The target was the copper chaperone PCu(A)C from Alphaproteobacteria.

Target sequence: RPGAAYLTLKSDVDDRLVGVTTPVADEVTLHATETDTAGVSWMTRIEALDLLAEEAVTLTPGSMHLMLTGLSEKLAEGSTFPLTLRFETAGEIRIDVPVLGVAAIGPEGPAE

Starting nanobody, numbered sequentially along the chain: EVQLVESGGGLVQAGGSLRLSCVASGINMPDNPIAWYRQPPGNERDWVATIFEGLLFYADSVKGRFTVSRDNAKNTLYLQMNSLEPEDTATYYCWDDNNDIWGQGTLVTVSS

Co-folded model of the target and the binder:
Amino acid sequence: RPGAAYLTLKSDVDDRLVGVTTPVADEVTLHATETDTAGVSWMTRIEALDLLAEEAVTLTPGSMHLMLTGLSEKLAEGSTFPLTLRFETAGEIRIDVPVLGVAAIGPEGPAE
Amino acid sequence: EVQLVESGGGLVQAGGSLRLSCVASGINMPDNPIAWYRQPPGNERDWVATIFEGLLFYADSVKGRFTVSRDNAKNTLYLQMNSLEPEDTATYYCWDDNNDIWGQGTLVTVSS
């Protein structure tokens, strides 16, 4: 199963997160959980995330998360790994984020 | 010549608040990714938050409780910690990613 990462981010100006990479995975994608009026939920891939100035965006289970697929190494829950975030205005920044969710995430592969 | 000095730690009861400071010299804070980390007793350092230019990033474990701010005139980074829990007990460090420089740390103890 793919790994997931969660964090909260905020920008002082309008900006847009347009890419995420990491040396430990083949692909990092952003997904949102959507729920219809009947209570049915599904995940939709988000190509880019808009940041409104001074408004925090929180990636949490049940709302939004970064999905890591094609992991090149095993990641234990609670360990950290680097992410490079590419913003249209701010440029690129690397942060270390903890792995949340499953106890171990390995180089396996298919998303279910 | 690059120095980071943390202060503001202390003993506080659960539910309380503290404000930590990280004063920098030898660098211009907005141009450098500066992060807060914490090291609980007997454990490894955990990432808490990062600021770079106008971007703020928070670990999931502190979202909604901790706020990072910066005073560029004083070249000082702040960590406002609210709703403290015993699990927040740690030595808190600021870190300059570009220069790989750590402060000496300030101890925060949260009693129940």

All structures and outcomes here were computed, and none was confirmed by experiment.

The first mutant of the binder was P33I/L55I/Y58D. P33, in CDR1, had only grazed target I93. In CDR2, L55 had rested against target S11, F87 and A90, and Y58 had made a main-chain hydrogen bond with target T8. With these replacements applied, predicted binding fell sharply, and the starting design remained the reference. The mutant could not be placed on the target with confidence. Branching at 55 or a new charge at 58 may have unsettled CDR2, but the effects could not be separated.

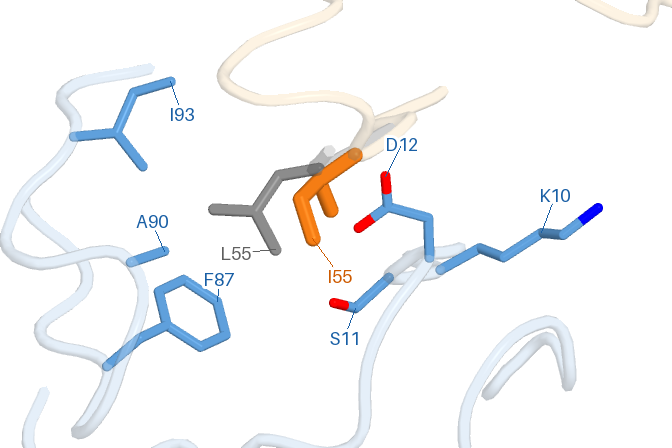
L55I laid onto the reference pose near target S11, F87 and A90, with the old side chain gray, the new one orange and target residues blue. Only one of the repeated predictions is pictured each time, with dashes for its possible hydrogen bonds; a bond that most other predictions lack is treated as absent in the text.

Next came L56G/Y58F, at binder positions whose backbones had paired with target K10 and T8, respectively. In short, binding was predicted to be far worse. No reliable complex emerged. Although backbone pairing needs no particular side chain, it does need an extended conformation, and a flexible glycine probably made that harder to hold. Losing the tyrosine hydroxyl may also have mattered.

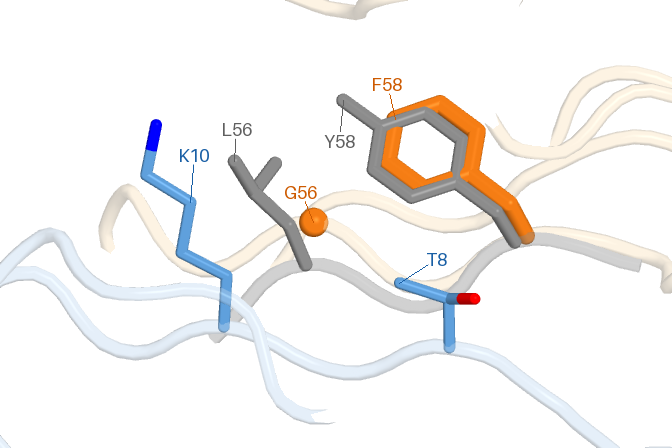
L56G and Y58F superimposed on the reference pose beside target T8 and K10.

In F57Y/D97T, the original F57 had sat among target L9, L85, F87 and I93, while D97, in CDR3, had just reached target R94. Against the reference, the computed outcome was a large loss. The binder's position became uncertain. I suspect the added hydroxyl, since burying a polar group among hydrophobic side chains is costly, though D97T could have contributed.

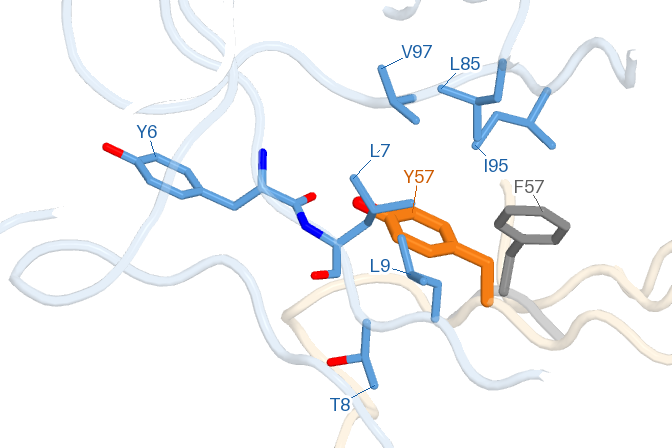
F57Y overlaid on the reference pose with target L9, L85 and I95.

F52P/L56N/F57Y altered F52, which had leaned on target I93, along with L56, the backbone partner of target K10, and F57 in the hydrophobic patch around target L9. Once these were introduced, expected binding dropped steeply. There was no trustworthy pose to inspect. The recurrence of tyrosine added to the suspicion about position 57, but proline, which restricts the backbone, could also have distorted CDR2.

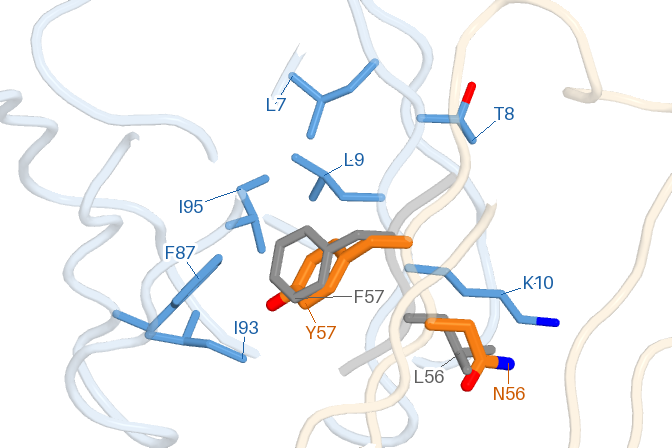
F57Y and L56N laid onto the reference pose near target L9, K10 and F87.

E53K/G54A/L56T changed E53, which had brushed target A90, and G54 and L56, which had hydrogen-bonded through their main chains to target D12 and K10. Put briefly, the prediction was far better binding, and this mutant became the reference. K53 lay against target A90 and hydrogen-bonded to its backbone. A54 and T56 preserved the pairing, A54 added packing against target D12, and binder P33 settled onto target I93. Alanine is less flexible than glycine and threonine favors strands, so the set plausibly steadied the paired segment while extending its contacts.

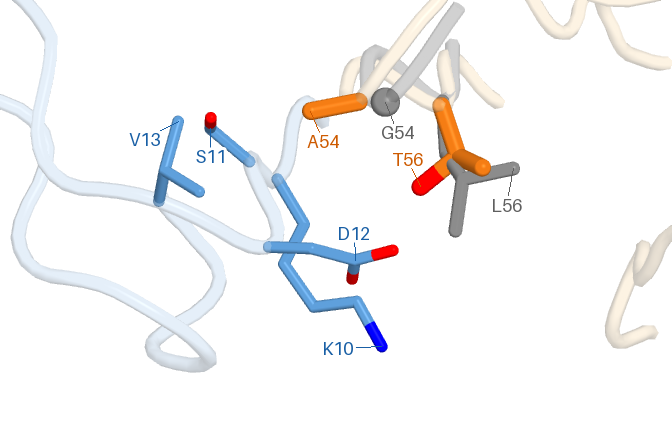
G54A and L56T with target K10, S11, D12 and V13.

On that background came T50V/T56N/Y58W. Binder T50 had made marginal contact with target I95, T56 had paired with target K10, and Y58 had both paired with and rested on target T8. Relative to the new reference, the predicted result was a loss. Yet the backbone bonds survived, W58 reached target K10 as well, and V50 skimmed target I93 and I95. The contacts did not explain the decline, though asparagine's weaker preference for strands might.

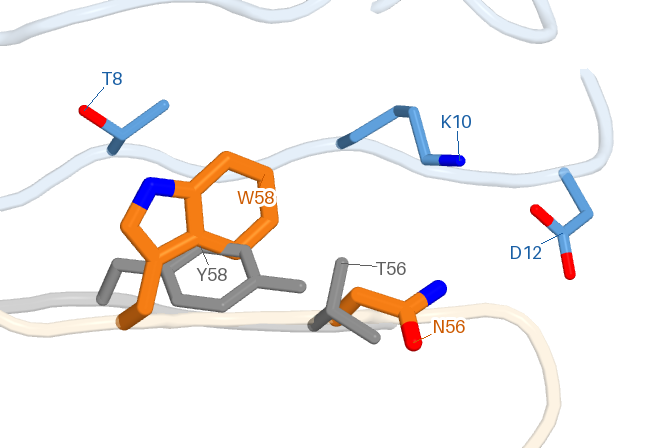
Y58W and T56N alongside target T8, K10 and D12.

F52L/F57I exchanged two binder rings for aliphatic side chains. F52 had touched target I93, and F57 had touched target L9, L85, F87 and I93. With the pair in place, predicted binding rose, and both were carried into the reference. L52 covered target A90, G91 and I93, while I57 met target L9, I93 and I95. Binder T50 picked up target I93, A54 reached target V13, and T56 made a further hydrogen bond to the backbone of target K10. In exchange, K53 lost its hydrogen bond to target A90, and L55 left target S11. The smaller side chains may have let CDR2 seat more snugly.

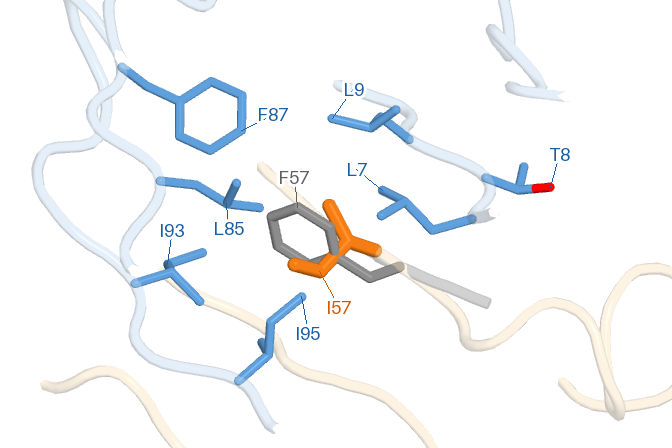
F57I among target L9, L85, F87, I93 and I95.

T56W/I57F/D97L followed. In the reference, binder T56 and D97 had hydrogen-bonded to the backbones of target K10 and R94, and I57 had contacted target L9, I93 and I95. The verdict was much weaker predicted binding. No convincing arrangement of the chains was found. Phenylalanine had been accommodated at 57 earlier, so the loss of small polar side chains at 56 and 97 seemed the likelier cause.

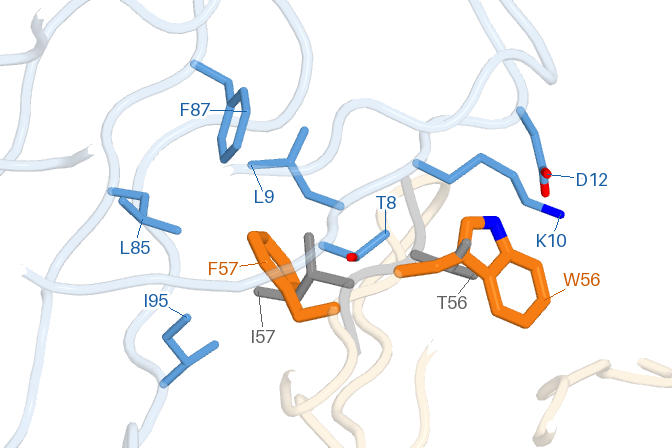
I57F and T56W with target L9, K10, L85 and F87.

K53R/A54V/Y58F involved K53, which had lain on target A90, A54, which had fitted against target D12 and V13, and Y58, the backbone partner of target T8. Compared with the reference, modelled binding declined. All those contacts persisted, and binder L55 even regained target S11, so they offered no explanation. Valine may have been slightly awkward at 54, or the hydroxyl at 58 may have been useful.

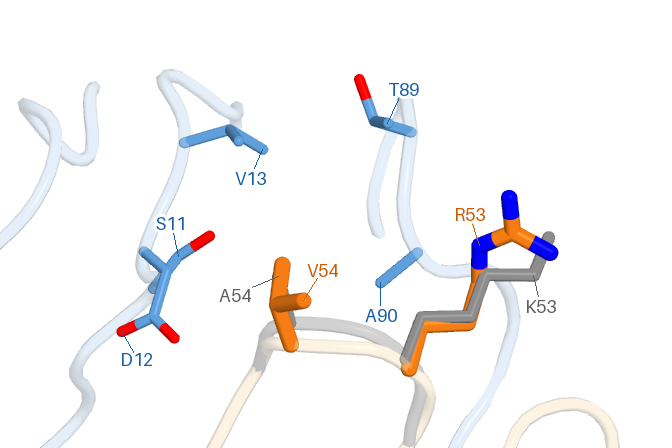
A54V and K53R near target D12, V13 and A90.

T50I/K53F/T56I put hydrophobic residues where binder T50 had touched target I93, K53 had touched target A90, and T56 had hydrogen-bonded to target K10. When these went in, computed binding went down a long way. The docking was too uncertain to interpret. Isoleucine keeps threonine's branching but lacks its hydroxyl, so shape alone was perhaps insufficient at 50 or 56, although the ring at 53 was also suspect.

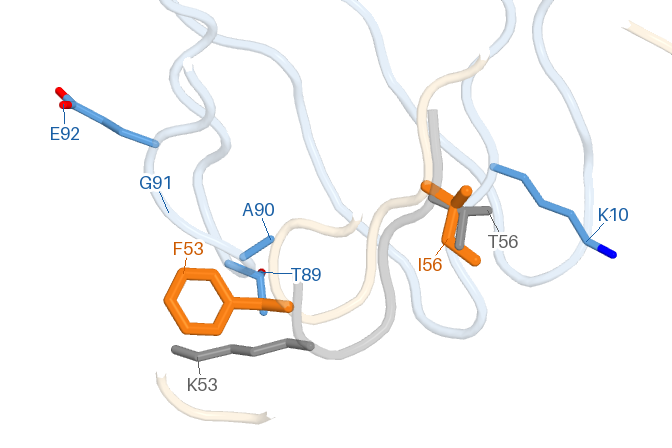
T56I and K53F superimposed on the reference pose by target K10, T89 and A90.

L52F/I57Q restored phenylalanine where L52 had spanned target A90, G91 and I93, and put glutamine where I57 had met target L9, I93 and I95. The short version was far poorer predicted binding. The mutant had no well-defined placement. An amide would probably have shed its water without finding good partners on that hydrophobic patch, and the reversion may have undone some packing at 52.

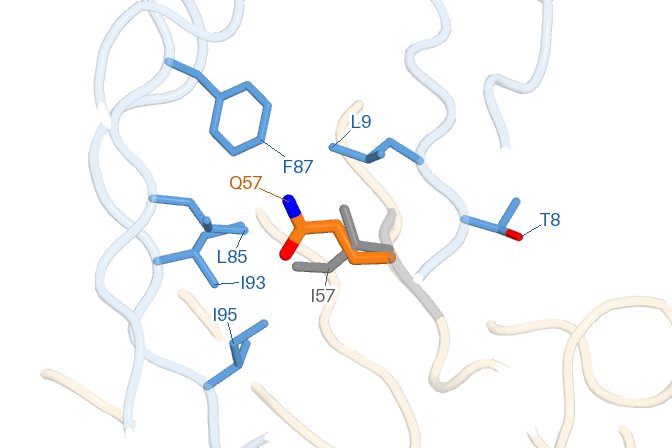
I57Q overlaid on the reference pose amid target L9, F87, I93 and I95.

L55F/D97E enlarged binder L55, which had rested on target F87 and A90, and D97, which had bonded to the backbone of target R94. Set against the reference, this was a heavy predicted loss. The contacts nevertheless looked richer: F55 added target K10, S11, L51 and I93, and E97 kept the hydrogen bond while packing against target R94. Target L7 lost binder W47 and gained I57. The ring may have wedged the binder into a poorer orientation, but the contacts alone did not account for the drop.

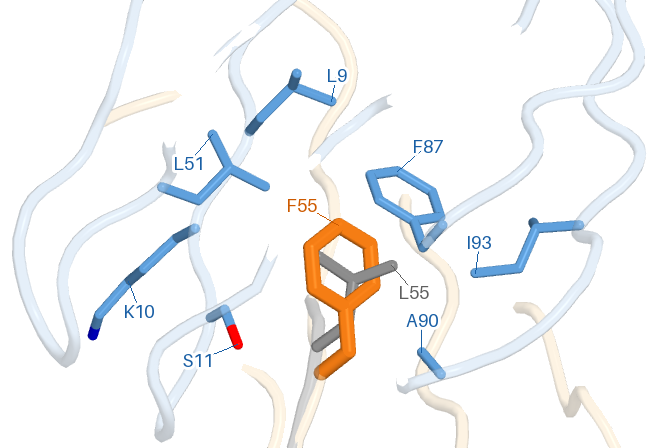
L55F surrounded by target K10, S11, L51, F87, A90 and I93.

In P33K/L52I/Y58F, the old P33 had scarcely met target E92, L52 had covered target A90, G91 and I93, and Y58 had paired with target T8. With these replacements, binding was expected to weaken. I52 retained only target I93, which K33 merely grazed. F58 stayed paired with target T8 and also leaned on it, and I57 gained target L7. However, K53 left target A90, T56 lost its extra bond to target K10, and D97 released target R94. Those scattered losses probably outweighed the new packing.

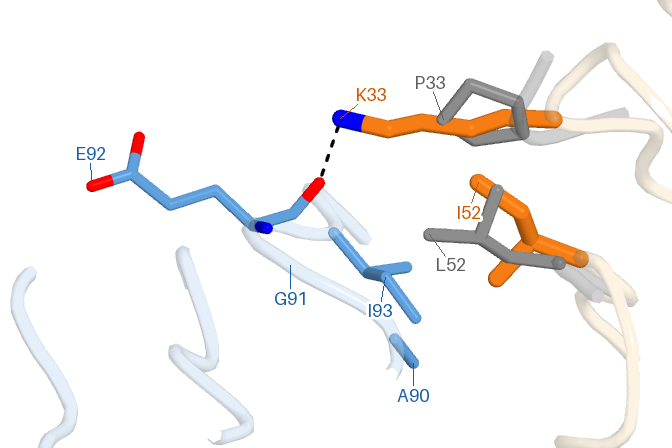
L52I and P33K beside target A90, G91, E92 and I93.

T50Y/I57T enlarged binder T50, which had touched target I93, and shrank I57, which had engaged target L9, I93 and I95. In brief, computed binding was much worse. Y50 lay on target I93 and I95 and hydrogen-bonded to the backbone of target R94, whereas T57 kept target L9 and I93 but lost I95. The tyrosine's gains apparently could not offset a smaller, more polar residue at 57, or its bulk was itself a burden.

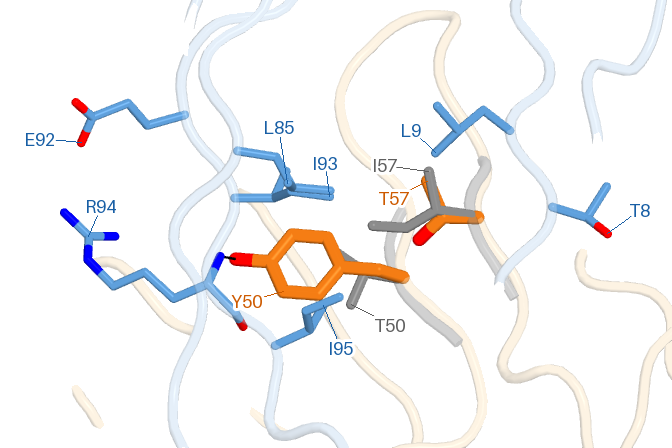
I57T and T50Y with target L9, I93, R94 and I95.

L55H/Y58I/D97S changed the binder leucine next to target F87 and A90, the tyrosine paired with target T8, and the aspartate bonded to target R94. With the reference as the comparison, the predicted outcome was a severe loss. No dependable binding mode appeared. Histidine was plausibly too polar or too rigid for the site at 55, and serine may have been too short to reach the target backbone.

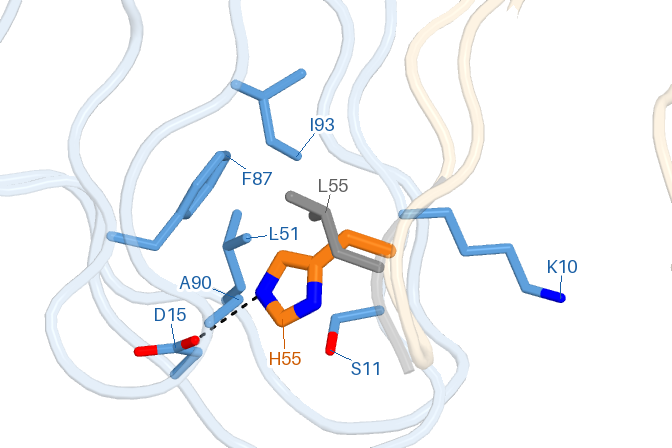
L55H laid onto the reference pose near target S11, L51, F87 and A90.

L52I/I57L swapped isomers at L52, which had contacted target A90, G91 and I93, and at I57, which had contacted target L9, I93 and I95. After the swap, predicted binding stayed about level, and the reference was kept. I52 held target A90 and I93, L57 held target L9 and I93, and binder L55 recovered target S11. Size and hydrophobicity seemed to matter more here than exact branching.

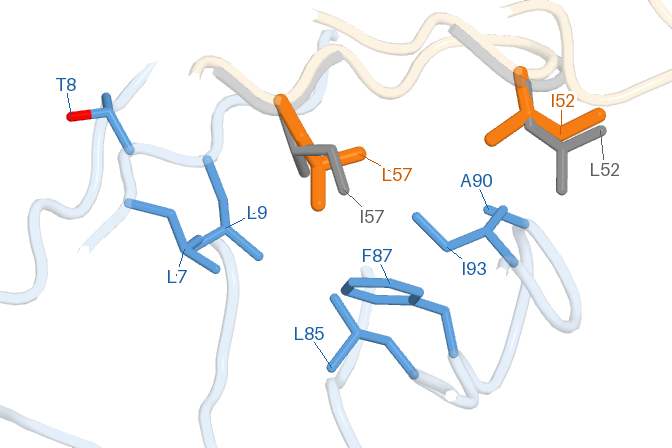
I57L and L52I with target L9, F87, A90 and I93.

The best design overall was therefore F52L/E53K/G54A/L56T/F57I. It was predicted to bind far better than the start, with moderate confidence in the modelled interface.

Final sequence: EVQLVESGGGLVQAGGSLRLSCVASGINMPDNPIAWYRQPPGNERDWVATILKALTIYADSVKGRFTVSRDNAKNTLYLQMNSLEPEDTATYYCWDDNNDIWGQGTLVTVSS

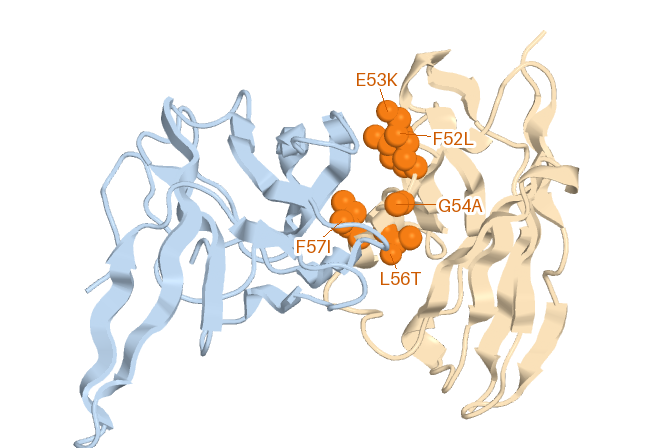
The whole final complex, with the target pale blue, the binder pale orange and side chains that differ from the start as orange spheres.

Taken together, the predictions favored a binder whose CDR2 ran along the target's strand, with the backbones of 54, 56 and 58 bonded to target D12, K10 and T8. Alanine, threonine and tyrosine, respectively, fared best there. Around them, the preference was for medium-sized aliphatic side chains: leucine or isoleucine at 52 and 57, facing target A90, I93 and L9, and leucine at 55 against target F87. Binder T50, K53 and D97 supported this core. Framework residues Y37, W47, D60 and K63 also met the target but were never varied.

Because replacements always came in groups, each preference remained an inference. With that caveat, the predictions argued against polar side chains at 57, rings at 55, flexible or bulky residues in place of threonine at 56, and giving up the binder's Y58 or D97. They favored a compact hydrophobic fit beside intact backbone pairing over larger side chains that simply touched more of the target.